Substitutions in an antibody Fv against ferrous iron transport protein A

The target is ferrous iron transport protein A from Pseudomonadaceae: MHDLQAQRRYRIAGYRPGIGAAFRQRLFSMGLLPGAELQVRRVAPLGDPVQVDTRQCSLVLRRRDLAFLQLTPQD

The starting Fv, with each chain numbered sequentially, is: VH: QVQLKQSGPGLVQPSQSLSITCTVSGFSLTDYAVHWVRQSPGKGLEWLGLIDGPTIHAYSPAFISRLSISEDNSKSQVFFKMNSLQADDTAIYFCARSVFIGGTNVFDYWGQGTSVTVSS VL: DIVMTQSQKFMSTTVGDRVSITCKASQNIGSALAWYQQKPGQSPKLLIYSASTRHTGVPDRFTGSGSGTDFTLTISNMQSEDLADYFCQQTFTSPRYTFGGGTKLEIK

Here is the predicted structure of the unmutated complex.
């Protein structure tokens, strides 16, 4: 998913269908839940990992982990 | 049973790095996140960051520039590294396992703590 | 951030007493509150989660109560081994949970 842009803000609208319950719980436990905002700080040159900021923390994770989130640009 | 055992550093000079190893037993690092929390007289208990499996890391914004957390699941070890220590980083550093119960996460098992003093 | 306030920094007590430790959240956190015990020289130990549920192995003289913003840990029939620091923690906002400043129990 190459539409994640460094320094862009997104709101989480929901989880995509097909996300497993265990992985949804992991994202929820990281503060990645519907209604939360995140800002992409950095996308590594090869596309992974991605650094995002939320109100609570800075996260480092893979693009495929973020692909389960329905993201709405906030600019 | 479930244990988290921490390496014990000691006196650290200003501007130096702190490294702590948390060795876990009784559970797999693929199944539970491990958090780091420190305790100081001035700030009490303060959340620093976590690792959840090999690919997900989270850091408190105050520490993102100088803290890294990594793991070696084959050795059941979590590694905490913090650079550029100053006097107000003097604290007891804990690793702790989180468990999801009652719809939230709590820390059900803690390491014994690593006392760190940053001398002037 | 959600600020957790334990207004009593230390409390004097005697064996056999009933002791109540309070914790106030800066916003409604429902029942997303945990209590920890920390004895001198030891790490924190989970006592209560979800405001009122005792963790496994915790004696029934420890009772958690409250919801919303005001929470209480009550120790009935205080024992000498209960001398410790007690911390509340909000578990409402993931993953950076915040802690109260602690309440230290001392013998008179």
């Amino acid at each position: 998913m190459h539409d994640l842009q460094a320094q862009r803000r997104y709101r989480i609208a929901g989880y995509r269908p097909g996300i497993g319950a265990a992985f949804r719980q992991r994202l929820f436990s990281m503060g990645l839940l519907p209604g939360a905002e995140l800002q992409v700080r950095r996308v590594a040159p090869l596309g992974d990992p991605v650094q995002v900021d939320t109100r609570q923390c800075s996260l480092v994770l893979r693009r495929r982990d973020l692909a389960f989130l329905q993201l709405t640009p906030q600019d | 049973q479930v244990q988290l055992k921490q390496s014990g550093p000691g006196l650290v000079q200003p501007s130096q790095s702190l490294s702590i190893t948390c060795t876990v037993s009784g559970f797999s690092l693929t199944d539970y996140a491990v958090h780091w929390v420190r305790q100081s007289p001035g700030k009490g208990l303060e959340w620093l960051g976590l690792i959840d499996g090999p690919t997900i890391h989270a850091y408190s914004p105050a520490f993102i520039s100088r803290l890294s957390i990594s793991e070696d699941n084959s050795k059941s070890q979590v590694f905490f590294k913090m650079n550029s220590l100053q006097a107000d980083d003097t604290a007891i550093y804990f690793c702790a396992r989180s468990v999801f119960i009652g719809g939230t996460n709590v820390f059900d098992y803690w390491g014994q703590g690593t006392s760190v003093t940053v001398s002037s | 951030d959600i600020v957790m306030t334990q207004s009593q920094k230390f409390m004097s007590t005697t064996v056999g007493d009933r002791v109540s430790i309070t914790c106030k959240a800066s916003q409604n956190i429902g029942s997303a509150l945990a209590w920890y015990q920390q004895k001198p020289g030891q790490s924190p130990k989970l006592l209560i989660y979800s405001a009122s549920t005792r963790h496994t192995g915790v004696p029934d003289r420890f009772t958690g109560s409250g919801s919303g913003t005001d929470f209480t840990l009550t120790i009935s029939n205080m024992q000498s081994e209960d001398l410790a620091d007690y911390f509340c923690q909000q578990t409402f906002t993931s993953p950076r949970y915040t802690f109260g400043g602690g309440t230290k129990l001392e013998i008179k």

Every structure and binding outcome described here is computed, and none is measured.

The light-chain S94Y substitution severely compromises predicted affinity compared with the starting design, which remains the incumbent. The serine packs against target S29, whereas the tyrosine variant has no reliable binding pose. A large, rigid ring may not fit here.

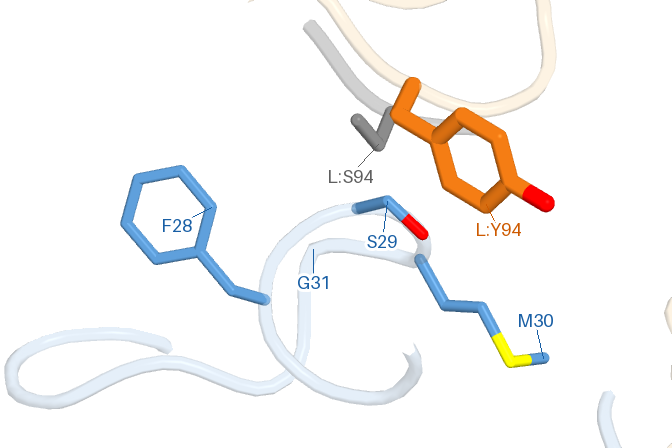
Light-chain S94Y is shown near target F28, S29, M30 and G31, with the old side chain gray, the new one orange and target residues blue. Dashes in these pictures mark polar contacts in a single prediction; the text goes by what most predictions agree on, which may be fewer bonds.

The heavy-chain H57R variant's predicted affinity increases, making it the incumbent. This CDR-H2 position keeps its backbone-to-backbone hydrogen bond with target V60 but stops packing against that residue. Nearby, heavy-chain T55 gains a hydrogen bond to target D65, so the benefit may be indirect.

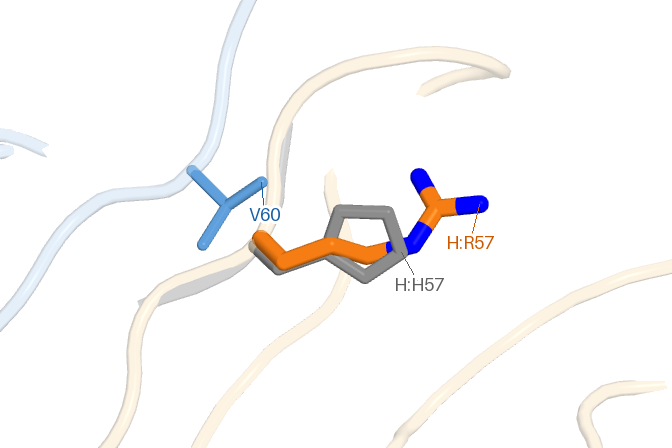
Heavy-chain H57R is shown beside target V60.

In this model, heavy-chain Y59V with light-chain T93Q and R96S appears to leave the binder far worse at binding, and the incumbent stands. Heavy-chain Y59 had made a backbone hydrogen bond with target S58 and packed on target V60. Both light-chain residues had touched target Q56, with R96 hydrogen bonding to its backbone. No dependable pose emerges, perhaps because valine and serine are too short to replace these contacts.

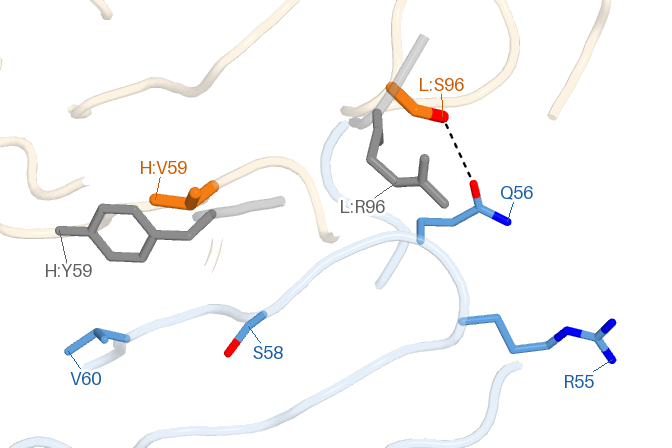
Heavy-chain Y59V and light-chain R96S are shown with target R55, Q56, S58 and V60.

With heavy-chain D52S and Y59W and light-chain S94E, predicted binding is greatly weakened, so all three are discarded. Serine cannot replace the salt bridge from heavy-chain D52 to target R26. Meanwhile, a larger ring arrives by target V60 and a negative charge by target S29. The model cannot place this variant with confidence, and the three effects cannot be separated.

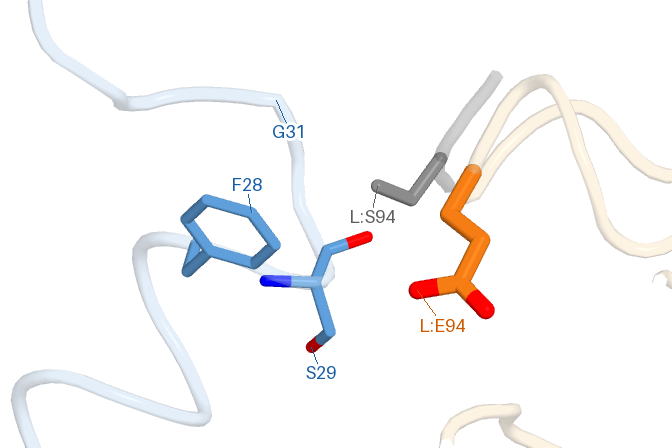
Light-chain S94E is shown with target F28, S29 and G31.

Heavy-chain T55W, I56N and N105Q with light-chain P95W sharply reduce predicted affinity and are rejected. In the incumbent, heavy-chain T55 and N105 hydrogen bond to target D65 and S29, respectively, while heavy-chain I56 and light-chain P95 pack on target M30. The variant's pose is uncertain. Two bulky tryptophans and a polar replacement for isoleucine could each disturb this fit.

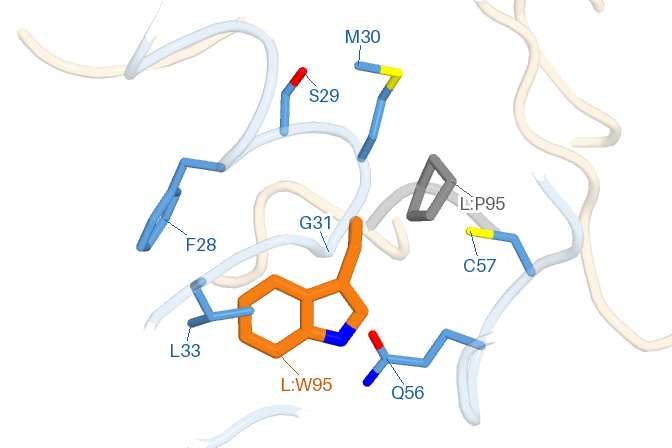
Light-chain P95W is shown among target F28, S29, M30, G31, L33, Q56 and C57.

For heavy-chain G53A, I56Y and R57P, computed affinity falls steeply, and the incumbent stays. The binder adopts a different pose in which none of these positions keeps a steady contact, giving up the packing on target M30 and D65 and the bond to target V60. Proline lacks a backbone NH and restricts the chain's shape, so it plausibly disrupts backbone pairing, although it is not tested alone here.

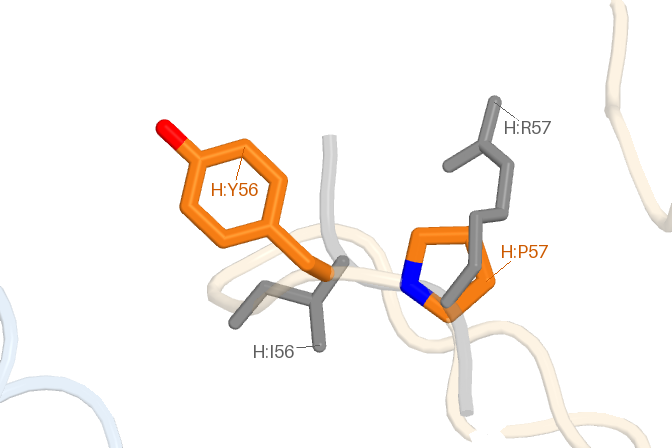
Heavy-chain I56Y and R57P are shown with the old binder laid onto the new pose, with no target residue near enough to draw.

Heavy-chain F100L and G103Y with light-chain R96L appear to make the modelled binder much poorer, and none is kept. In CDR-H3, F100 had packed on target Q25 and F28, while G103 only grazed the latter. The variant trades away that ring, adds another where there was no side chain, and removes the arginine that bonds to target Q56. No trustworthy pose remains to show which matters most.

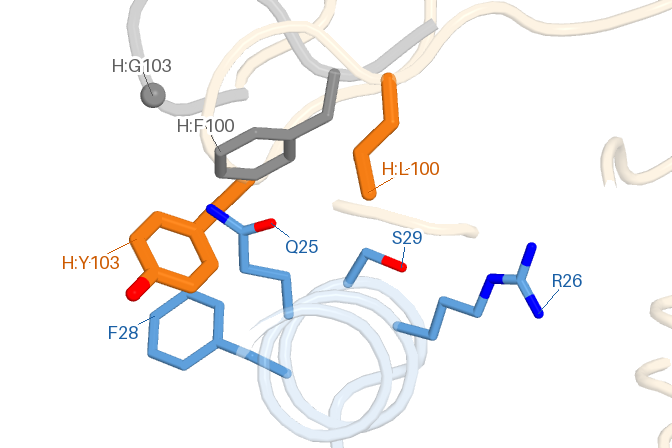
Heavy-chain F100L and G103Y are shown with target Q25, R26, F28 and S29.

For light-chain S94M, the prediction is weaker binding than the incumbent's, so serine stays. Methionine keeps the packing on target S29 and also reaches target F28. Its flexibility may let it fit where tyrosine does not, but the contacts do not explain the loss. Touching more of the target is not necessarily a gain.

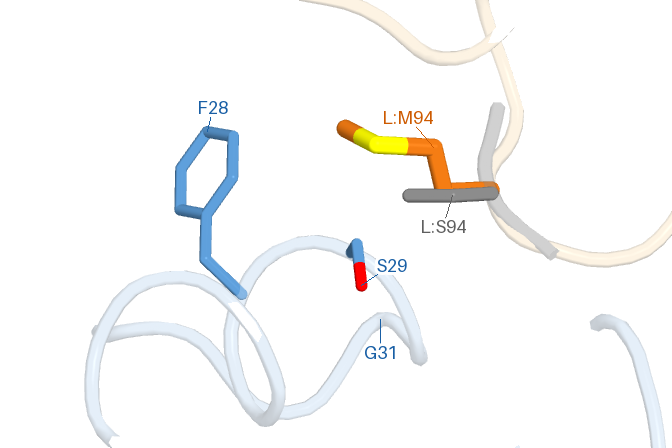
Light-chain S94M is shown beside target F28, S29 and G31.

Heavy-chain Y59H and F100Y with light-chain T93L badly compromise expected affinity and are set aside. The original residues pack on target V60, on target Q25 and F28, and on target Q56, respectively. Both heavy-chain replacements are still aromatic, yet the model finds no convincing pose. Ring size or polarity may matter, or the leucine may be responsible.

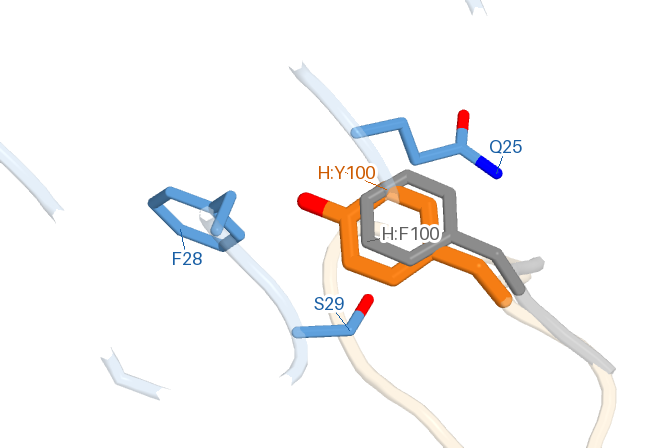
Heavy-chain F100Y is shown with target Q25, F28 and S29, with the variant laid onto the earlier pose.

The variant with heavy-chain I56M and A58Y and light-chain P95R and R96S has far lower predicted affinity, leaving the incumbent in place. Tyrosine replaces a small alanine lying against target L59, and a charged arginine replaces the proline on target M30 and C57. Heavy-chain I56's packing and light-chain R96's hydrogen bond are also at stake. The pose is unresolved, with crowding one possible cause.

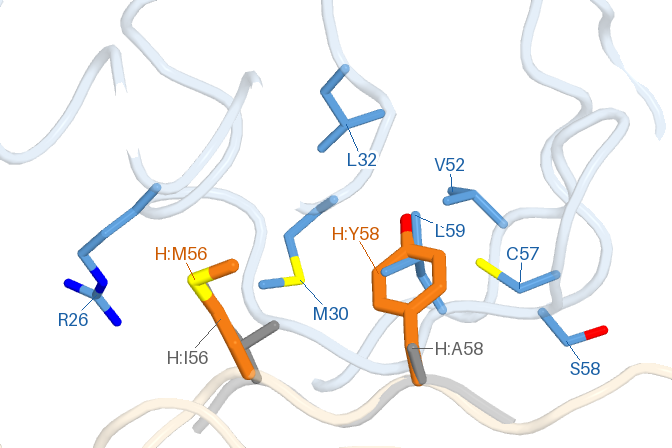
Heavy-chain I56M and A58Y are shown with target R26, M30, L32, V52, C57, S58 and L59, with the variant laid onto the earlier pose.

In this model, heavy-chain R57M, G102N and G103N with light-chain S94M appear to improve binding, and this variant becomes the incumbent. Heavy-chain M57 keeps the backbone bond to target V60 and restores packing there, a natural role for a nonpolar side chain. Light-chain M94 again covers target F28 and S29, while the asparagines make little or no contact. Heavy-chain D52, I56 and F100 gain packing on target R26, F23 and S29, respectively, although heavy-chain T55 and N105 lose their hydrogen bonds. Since light-chain S94M alone is unfavorable, the gain presumably comes from the heavy-chain substitutions or from the combination.

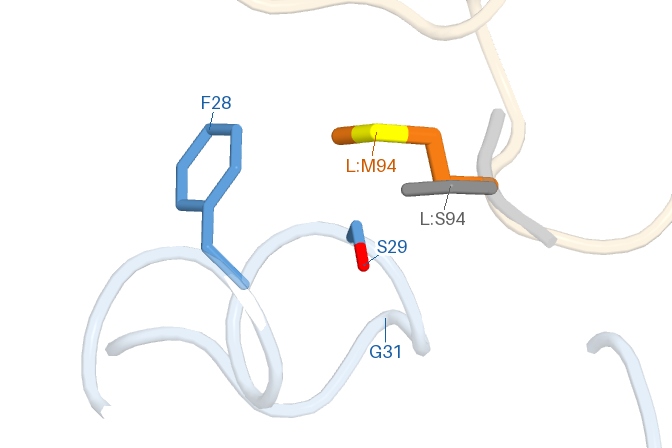
Light-chain S94M is shown in this variant with target F28, S29 and G31.

With light-chain P95G, binding is predicted to be much weaker, so the proline is retained. It packs on target M30 and C57, whereas glycine merely brushes target Q56. Heavy-chain L50 also loses target M30, and light-chain R96 loses its bond to target Q56. A new bond from heavy-chain N105 to the backbone of target S29 does not compensate. This single substitution suggests that proline both supplies a nonpolar surface and holds CDR-L3 in shape.

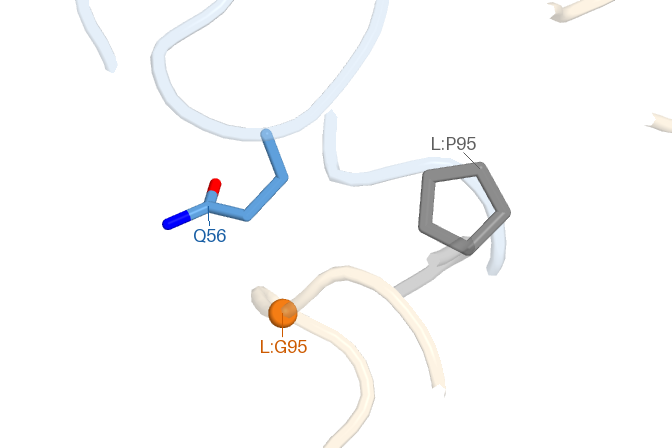
Light-chain P95G is shown near target Q56, with the old binder laid onto the new pose.

Heavy-chain Y32H and V99I with light-chain M94P boost predicted affinity, giving a new incumbent. Proline packs on target F28 and S29 as methionine did, and neither heavy-chain position steadily touches the target. Heavy-chain N105 regains its hydrogen bond to target S29, while heavy-chain I56 and F100 lose their added packing on target F23 and S29. A compact proline may stiffen the loop while preserving contact, but the credit belongs to the three substitutions together.

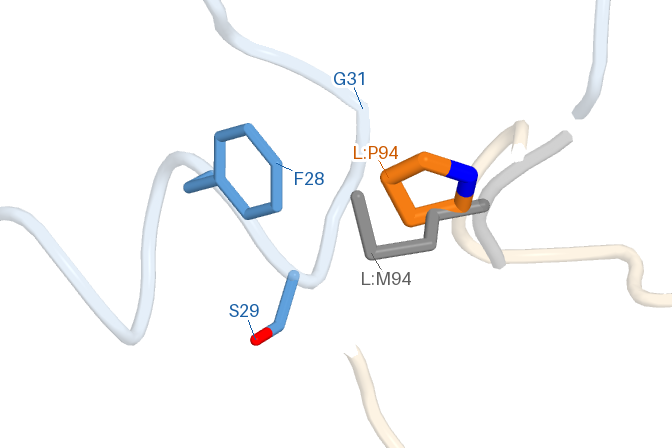
Light-chain M94P is shown with target F28, S29 and G31.

For heavy-chain D52N, G53P and I56K with light-chain R96N, modelled affinity drops heavily, and the incumbent holds. Heavy-chain N52 still touches target R26, but the salt bridge and backbone hydrogen bond are gone. Heavy-chain K56 packs on target M30, L61 and D65, yet brings a positive charge close to that same arginine. Heavy-chain P53 barely meets the target, and light-chain N96 loses the bond to target Q56. Replacing attraction with repulsion probably contributes, despite a new backbone bond from heavy-chain T30 to target R26.

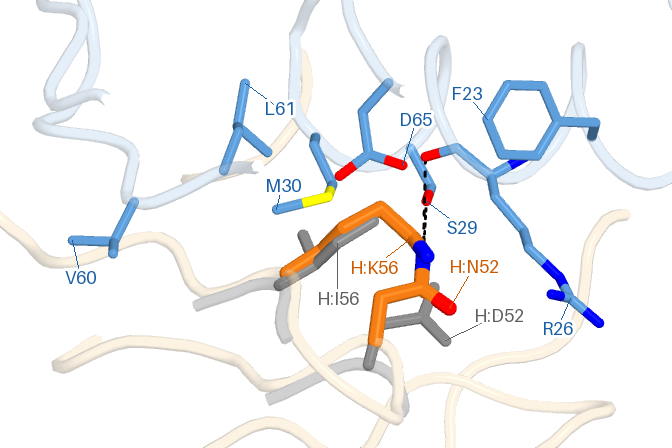
Heavy-chain I56K and D52N are shown with target F23, R26, S29, M30, V60, L61 and D65.

Heavy-chain A58G appears to leave the modelled binder no better or worse, so the incumbent keeps its alanine. The methyl group packs on target C57 and L59, while glycine only skims target S58 and L59. That packing seems to contribute little.

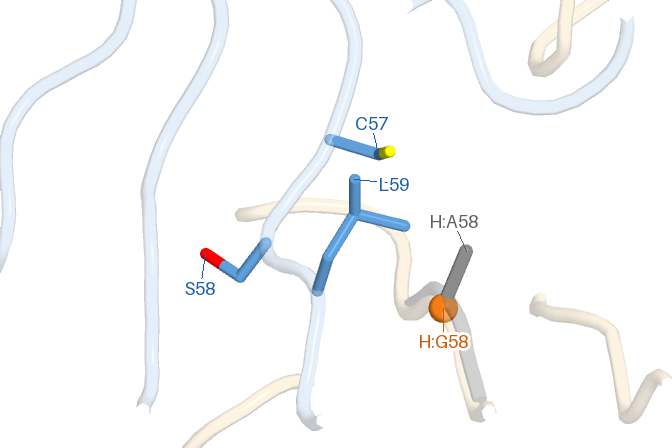
Heavy-chain A58G is shown beside target C57, S58 and L59.

With heavy-chain L50I and light-chain P94F, P95V and R96K, the prediction is far weaker binding, and the variant is dropped. Heavy-chain L50 had packed on target M30, and the three light-chain residues had contacted target F28, S29, M30, Q56 and C57. No credible pose is found. Losing both prolines and placing a ring at light-chain position 94 echoes earlier losses, though no single cause is isolated.

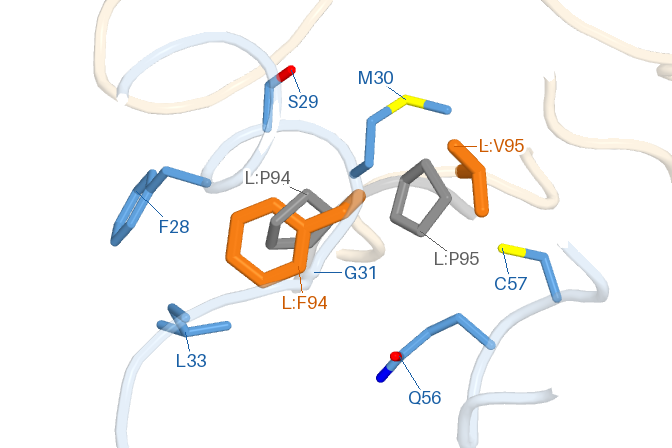
Light-chain P94F and P95V are shown among target F28, S29, M30, G31, L33, Q56 and C57.

The best design carries heavy-chain Y32H, H57M, V99I, G102N and G103N and light-chain S94P. It has a confidently modelled interface and is predicted to bind far better than the starting Fv.

Its sequence is: VH: QVQLKQSGPGLVQPSQSLSITCTVSGFSLTDHAVHWVRQSPGKGLEWLGLIDGPTIMAYSPAFISRLSISEDNSKSQVFFKMNSLQADDTAIYFCARSIFINNTNVFDYWGQGTSVTVSS VL: DIVMTQSQKFMSTTVGDRVSITCKASQNIGSALAWYQQKPGQSPKLLIYSASTRHTGVPDRFTGSGSGTDFTLTISNMQSEDLADYFCQQTFTPPRYTFGGGTKLEIK

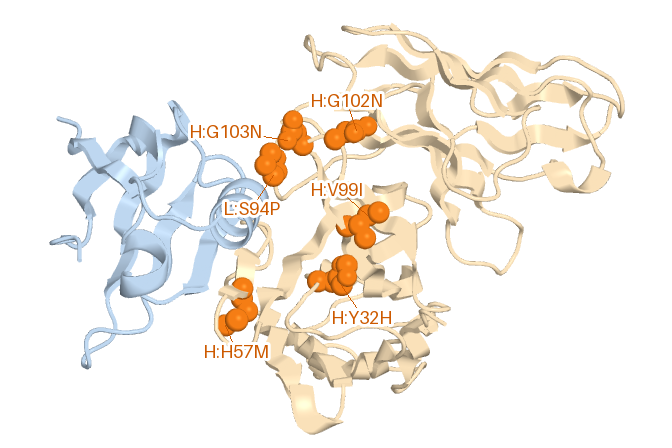
The final complex shows the target in pale blue, the binder in pale orange and side chains that differ from the start as orange spheres.

The predictions favor a binder that grips both the target's helix around R26 to M30 and its strand from C57 to V60. On the helix, they favor an acidic heavy-chain D52 opposite target R26, nonpolar heavy-chain L50 and I56 against target M30, and heavy-chain F100 on target Q25 and F28, with heavy-chain N105 hydrogen bonding to target S29. Along the strand, they favor backbone pairing from heavy-chain positions 57 and 59, with methionine and tyrosine packing on target V60 and a small residue at heavy-chain position 58. In the light chain, the best design has a compact P94, a rigid P95 on target M30 and C57, and R96 reaching the backbone of target Q56.

Single substitutions argue most directly against tyrosine at light-chain position 94 and glycine at light-chain position 95. On the less certain evidence of combined substitutions, the predictions also disfavor positive charge near target R26, proline in the paired stretch of CDR-H2, and replacement of heavy-chain Y59 or light-chain R96.